# Fitting a nanobody to a helical face of an ALF repeat protein

How can a binder cover an oily patch that has charged residues around it? Nonpolar side chains must fit closely enough to exclude water, while any charge buried along the way needs a partner. That is the problem posed by a helical site on this target, an ALF repeat-containing protein from Streptomyces.

Target sequence: MLAVLADKNSGEIVREAARKALDGTPEDMRRFLDHGLSVARLTDDRLRASRLASAGGPTVKEMAREALRGSEEDLRRFLDEGQHFARLTDYRISVTRIGGAGGPEAKAKVKAGANAGKK

Starting nanobody: QVQLVESGGGLVQAGGSLRLSCAASGRTSSIDLLGWFRQAPGKEREFVAVVDWDTGVTDYAHSVKGRFTISRDNAKNTVYLQMNSLKPEDTAVYYCAVAHILGGFRFRRYWGQGTQVTVSS

Backbone model:
Amino acid sequence: MLAVLADKNSGEIVREAARKALDGTPEDMRRFLDHGLSVARLTDDRLRASRLASAGGPTVKEMAREALRGSEEDLRRFLDEGQHFARLTDYRISVTRIGGAGGPEAKAKVKAGANAGKK
Amino acid sequence: QVQLVESGGGLVQAGGSLRLSCAASGRTSSIDLLGWFRQAPGKEREFVAVVDWDTGVTDYAHSVKGRFTISRDNAKNTVYLQMNSLKPEDTAVYYCAVAHILGGFRFRRYWGQGTQVTVSS
């Protein structure tokens, strides 16, 4: 229980269910660990993918939609690995679009600007 | 086929530094993106840093920004991760990764075998 609450990667649905189980009986906590935790994790994973499908760049959006249509394993693989490659692909599309319009000198300016504009 | 060989991992005290290297060989003309991920025991694999092979544009996970620097040497087909101000929470297996963009929202991925980084307090 405390390990679940301390885990920075736990989503809000997992945290809420864990807090509720902690306030319950030992049987409530056992039931949560045996079943409720996995349901809460899947719900959090689907929420994370849904946000990416709404707000990501074009590659991230499409791959998030595919992951939401797939298995639980497909969803986890997208969240763990796929989203990051999709994000890199979207960066490539952005740089290429500007670079194609302006040639080598414009690519250099985009490169400098993109680095300066990060977070 | 692209082969990736990581090196530079090891044991270091907190506050120390390490430099990871990842050398790519094989069909390296297809490399579009090259970066680093890491996985601590019992945790999900997480993004660390990426560089676009052609443009040199970089990006970092928030947790490592300002401490880690990714760089590339195109002549050697090698990417580096300079890790400074290391913390125990940086302990993980670090994986080099490349992506080849195929179009149509598809890409081919290659992963290295990983190199262990252990940061002791």

All structures and outcomes here are computed, and none has been confirmed by experiment. Residues are numbered sequentially along each chain, without an antibody numbering scheme. Each replacement is made in the binder, on the best design so far, and is carried forward only where stated.

## Trial 1

Phe105, in the binder's CDR3 loop, rests against the target's Thr59 and Glu62. Would changing phenylalanine 105 to tyrosine tighten or loosen the grip?

Prediction: Neither, likely. The variant cannot be placed reliably on the target, so the role of its added hydroxyl is unknown.

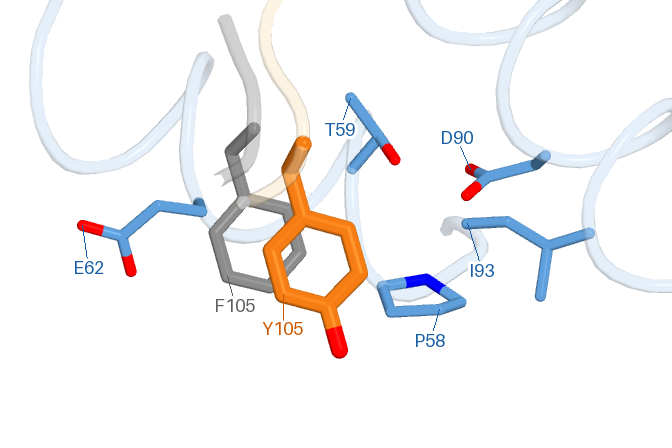
Phenylalanine 105 (gray) to tyrosine (orange), laid onto the earlier pose, with target residues including Pro58, Thr59 and Glu62 in blue. Only one of the repeated predictions is pictured each time, with dashes for its possible hydrogen bonds; the text counts only contacts that most of the models share.

## Trial 2

Thr58, in CDR2, only grazes the target's Lys118. How does changing threonine 58 to tryptophan compare with the best design so far?

Prediction: The two match closely in computed affinity. The binder shifts, the tryptophan brushes target Leu88, and binder Val57 settles against that same leucine. The large ring probably buries too little surface to matter.

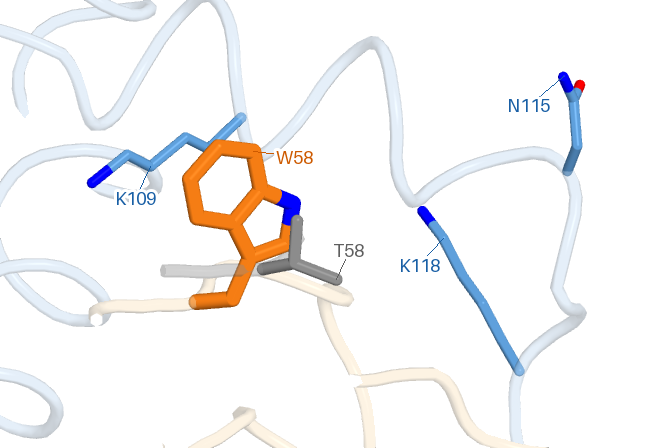
Threonine 58 to tryptophan, with target Lys109, Asn115 and Lys118.

## Trial 3

Asp52, in CDR2, forms a salt bridge with the target's Arg92. Would you expect aspartate 52 to glutamate to help the binder engage?

Prediction: No, it is expected to hinder engagement. No dependable pose emerges. Since the charge is preserved, the extra methylene may carry the carboxylate out of position for the arginine.

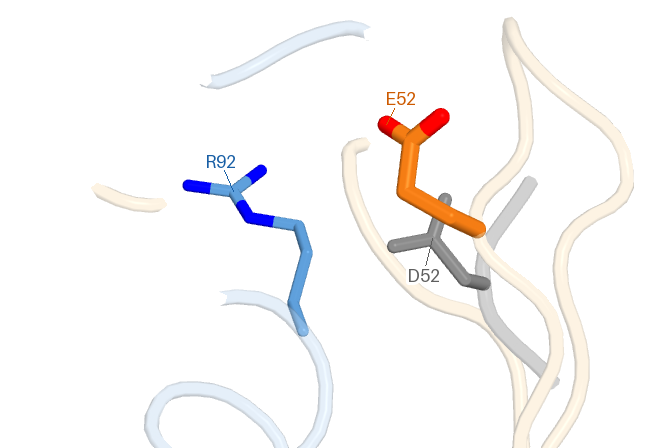
Aspartate 52 to glutamate, with target Arg92.

## Trial 4

Ala97, at the base of CDR3, lightly touches the target's Phe85. Is the effect of alanine 97 to glutamate positive, negative or null?

Prediction: Null, in modelled affinity. A charge beside an aromatic ring might seem costly, but the pose is too uncertain to show how it is accommodated.

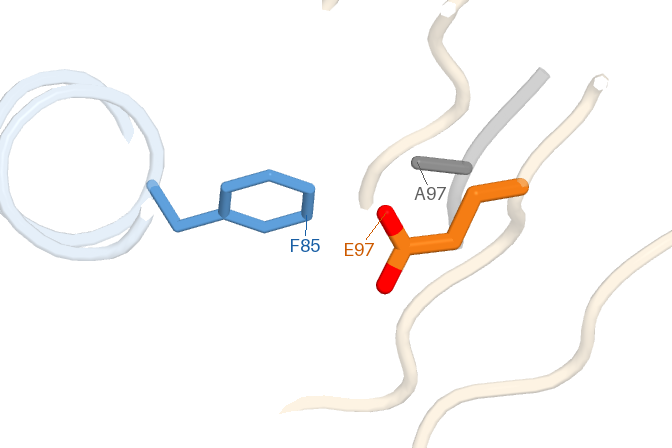
Alanine 97 to glutamate, with target Phe85.

## Trial 5

Asp59, in CDR2, makes no lasting contact with the target. Does aspartate 59 to glutamate hurt binding?

Prediction: No, predicted binding is essentially unchanged. The longer side chain forms a salt bridge with target Arg87, but the pose shifts. Binder Asp32 loses its backbone hydrogen bond to target Arg92, and binder Arg109 leaves target Phe85. The gain and losses may cancel.

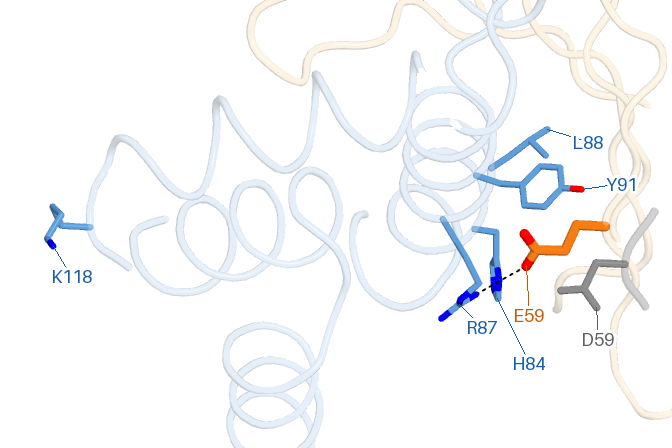
Aspartate 59 to glutamate, with target His84, Arg87, Leu88 and Tyr91.

## Trial 6

Leu33, in CDR1, lies against the target's Leu88. Does leucine 33 to isoleucine compromise binding?

Prediction: No, it is a predicted improvement, and it is kept. In a shifted pose, isoleucine touches both Phe85 and Leu88 of the target, and binder Phe107 gains contact with target Ala86. The two isomers are the same size, so branching nearer the backbone probably suits the shape of this patch.

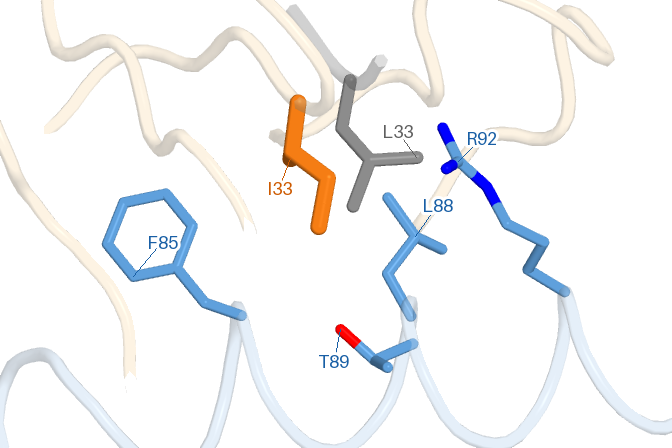
Leucine 33 to isoleucine, with target Phe85, Leu88, Thr89 and Arg92.

## Trial 7

Asp54, in CDR2, now only skims the target's Arg92. Would aspartate 54 to serine tighten or loosen the grip?

Prediction: Neither is expected. Serine skims the same arginine, which suggests that this charge contributes little. In the framework, binder Glu44 gains a salt bridge with target Arg76, while binder Arg45 loses one with target Glu81.

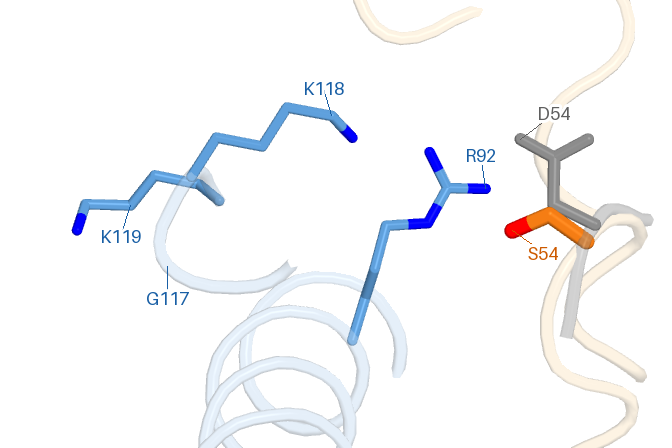
Aspartate 54 to serine, with target Arg92, Lys118 and Lys119.

## Trial 8

Binder Ile33 spans the target's Phe85 and Leu88. How does the variant with isoleucine 33 to alanine compare in affinity?

Prediction: It is computed to fall short of the best design so far. Alanine keeps Phe85 but loses Leu88. The binder shifts and trades several contacts, losing the one between its Ile101 and target Thr89. A lone methyl group seems too small for the patch.

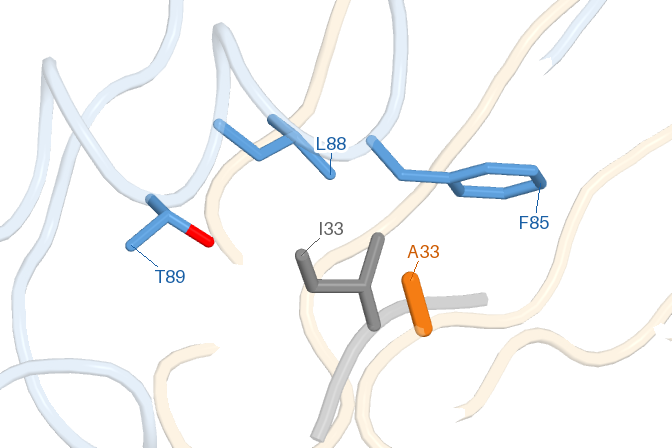
Isoleucine 33 to alanine, with target Phe85, Leu88 and Thr89.

## Trial 9

Binder Ile33 meets target Phe85 and Leu88 with a side chain branched at its first carbon. Would you expect isoleucine 33 to valine, which shares that branch, to help?

Prediction: No, modelled engagement suffers. Valine also retains only Phe85, and as the pose shifts, binder Phe107 leaves target Thr59 and Ala86. Reach appears to matter as well as branching.

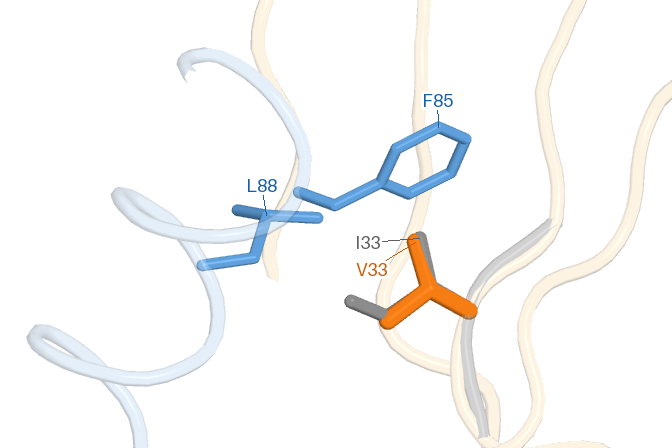
Isoleucine 33 to valine, the old binder laid onto the new pose, with target Phe85 and Leu88.

## Trial 10

Val50, in CDR2, sits against the target's Leu88. Is the effect of valine 50 to tryptophan positive, negative or null?

Prediction: Strongly negative for computed affinity. There is no trustworthy pose to inspect, but the bulky indole plausibly cannot fit where the two surfaces already meet.

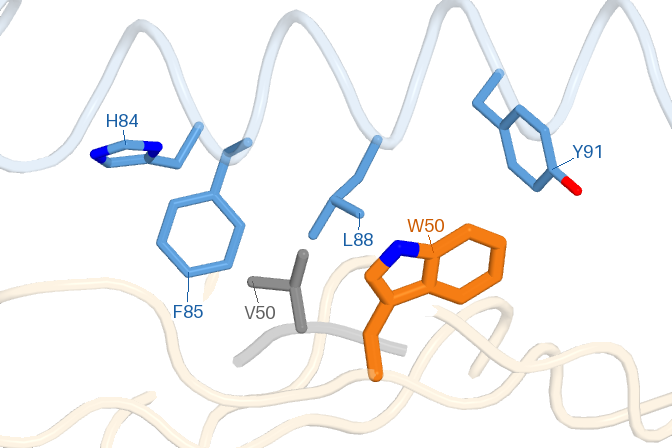
Valine 50 to tryptophan, with target His84, Phe85, Leu88 and Tyr91.

## Trial 11

With Ile33 in place, binder Phe105 contacts the target's Pro58, Thr59 and Glu62. Does phenylalanine 105 to tyrosine hurt binding in this setting?

Prediction: No, modelled binding stays about the same. Tyrosine keeps those contacts, although binder Arg45 loses its salt bridge with target Glu81. The shared ring probably does the work here.

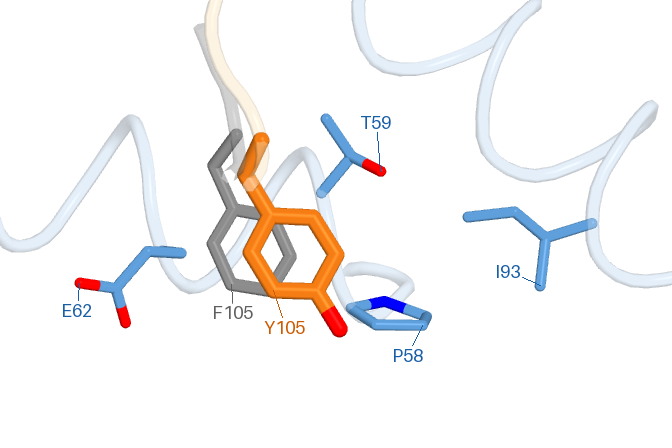
Phenylalanine 105 to tyrosine, the old binder laid onto the new pose, with target Pro58, Thr59 and Glu62.

## Trial 12

Binder Ile33 presents pure hydrocarbon to target Phe85 and Leu88. Does isoleucine 33 to threonine compromise binding?

Prediction: Yes, predicted binding falls sharply, and the pose is unresolved. Threonine resembles valine in shape but carries a hydroxyl, so it may add the cost of burying a polar group to that of a short reach.

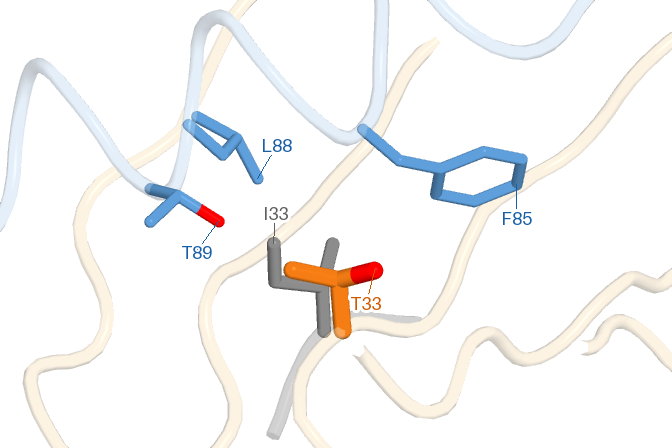
Isoleucine 33 to threonine, with target Phe85, Leu88 and Thr89.

## Trial 13

Ile101, in CDR3, leans on the target's Thr89. Would isoleucine 101 to arginine tighten or loosen the grip?

Prediction: It tightens the modelled grip and is carried forward. Arginine hydrogen-bonds to Thr89, and binder Arg109 gains contact with target Arg77. The new bond may help outweigh two apparent costs: Arg101 sits near the like charge of target Arg92, and binder Asp32 loses its salt bridge and backbone hydrogen bond to that residue.

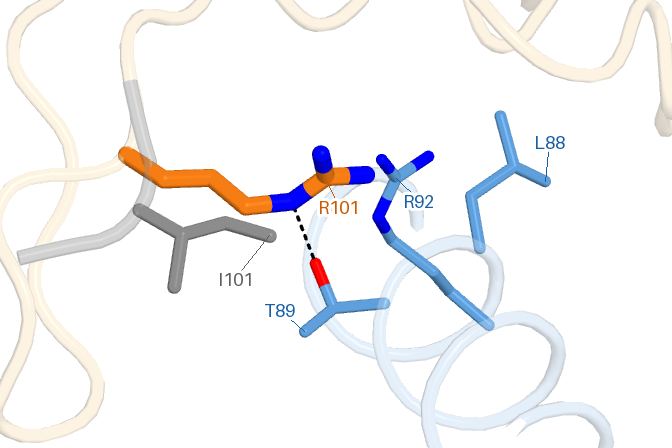
Isoleucine 101 to arginine, with target Leu88, Thr89 and Arg92.

## Trial 14

Phe107, in CDR3, nestles among the target's Met63, Phe85 and Ala86. How does phenylalanine 107 to tyrosine compare with the best design so far?

Prediction: Its expected affinity falls short. Tyrosine keeps Met63 and Phe85 and hydrogen-bonds to target Thr89, but loses Ala86. The bond may not repay the lost packing and the removal of water from the hydroxyl.

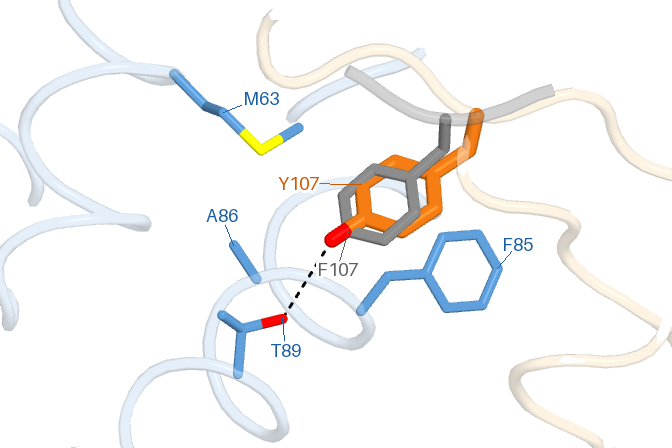
Phenylalanine 107 to tyrosine, with target Met63, Phe85, Ala86 and Thr89.

## Trial 15

Val57, in CDR2, touches the target's Tyr91. Would you expect valine 57 to isoleucine to help the binder engage?

Prediction: Yes, it is predicted to help, and it is retained. The pose adjusts, and isoleucine contacts target Leu88, Tyr91 and Val95. The extra carbon probably lets it cover more of the nonpolar stripe along this helix.

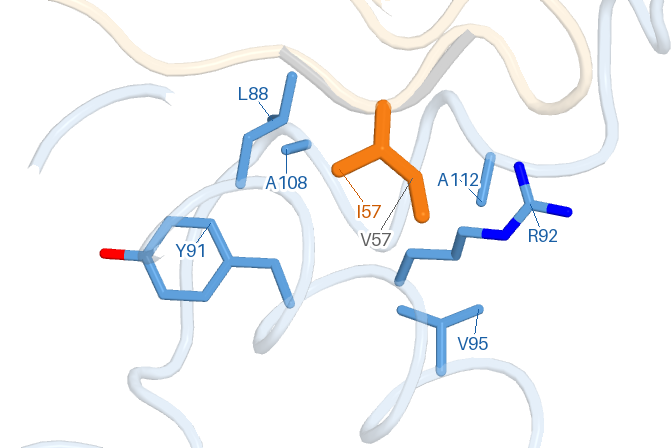
Valine 57 to isoleucine, the old binder laid onto the new pose, with target Leu88, Tyr91 and Val95.

## Trial 16

Thr55, in CDR2, makes only glancing contact with the target's Arg92 and Lys111. Is the effect of threonine 55 to glycine positive, negative or null?

Prediction: Negative, with a large drop in predicted affinity. Glycine has no stable target contact, and binder Arg101 loses its hydrogen bond and packing with target Thr89. Threonine's own light contacts hardly explain the drop. Glycine may instead loosen the loop and unsettle the wider interface.

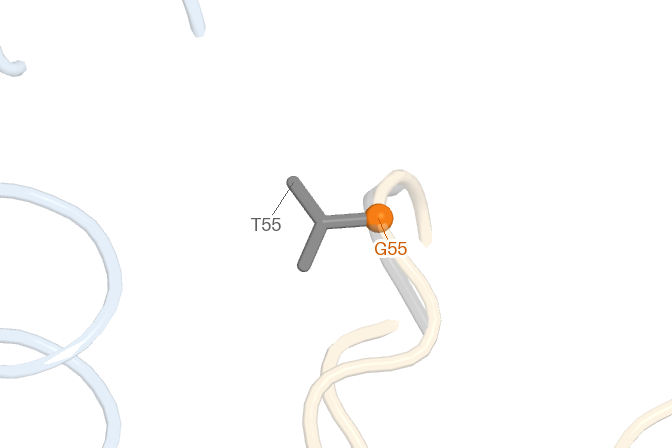
Threonine 55 to glycine, the old binder laid onto the new pose, with no target residue near enough to draw.

## Trial 17

The binder now carries Arg101 and Ile57, and its Ile33 still spans target Phe85 and Leu88. Does isoleucine 33 to alanine hurt binding here?

Prediction: Yes, it badly hurts computed binding. Alanine again loses Leu88, while binder Arg101 and Phe107 lose packing against target Thr89 and Thr59, respectively. This suggests that Ile33 also helps seat CDR3.

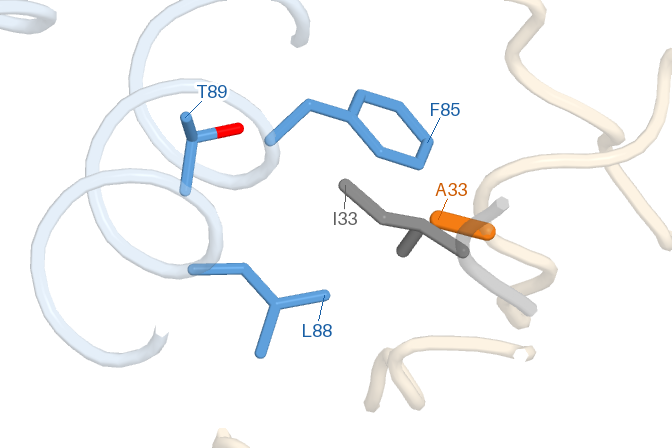
Isoleucine 33 to alanine, with target Phe85, Leu88 and Thr89.

## Trial 18

Binder Ile57 covers the target's Leu88, Tyr91 and Val95. Does isoleucine 57 to leucine compromise binding?

Prediction: No, it is modelled to match the best design so far, so Ile57 stays. Leucine keeps Tyr91 and Val95 and exchanges Leu88 for target Arg92. Nonpolar bulk seems to matter more here than branching.

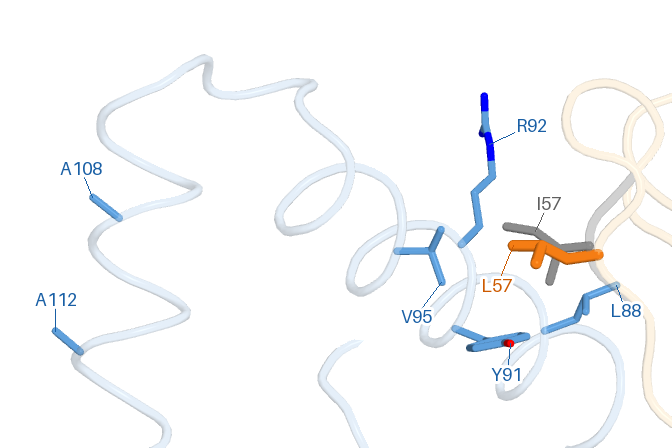
Isoleucine 57 to leucine, with target Leu88, Tyr91, Arg92 and Val95.

## What the target asks of a binder

The best design overall combines leucine 33 to isoleucine, isoleucine 101 to arginine and valine 57 to isoleucine. It is predicted to bind far better than the starting nanobody, with moderate confidence in the modelled interface.

Final sequence: QVQLVESGGGLVQAGGSLRLSCAASGRTSSIDILGWFRQAPGKEREFVAVVDWDTGITDYAHSVKGRFTISRDNAKNTVYLQMNSLKPEDTAVYYCAVAHRLGGFRFRRYWGQGTQVTVSS

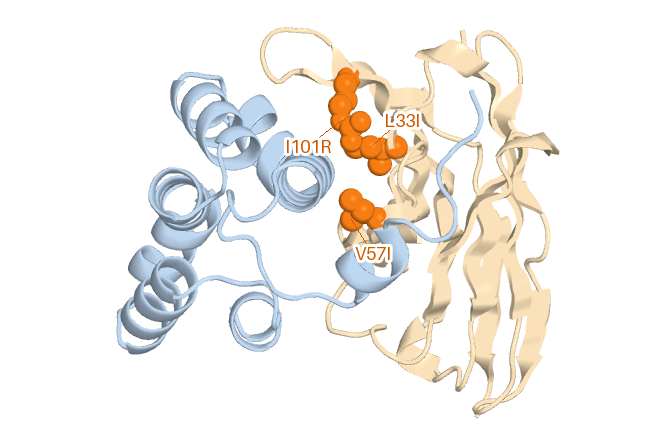
The final complex, with the target pale blue, the binder pale orange and the replaced side chains as orange spheres.

The predictions favor a closely fitted nonpolar cover over the target's Phe85 and Leu88. On the binder, that means isoleucine at 33, the only residue tried there that reaches both, with a compact valine at 50 and phenylalanine at 107. Isoleucine or leucine at 57 extends the cover over target Tyr91 and Val95.

Around this core, they favor binder Arg101 hydrogen-bonding to target Thr89, the short binder Asp52 pairing with target Arg92, and threonine over glycine at binder position 55. Binder positions 54, 58, 59, 97 and 105 tolerate the replacements tried, without gain.

The changes to avoid, by these predictions, are a shorter or polar side chain at 33, tryptophan at 50, a longer acid at 52, glycine at 55 and a hydroxyl on the ring at 107.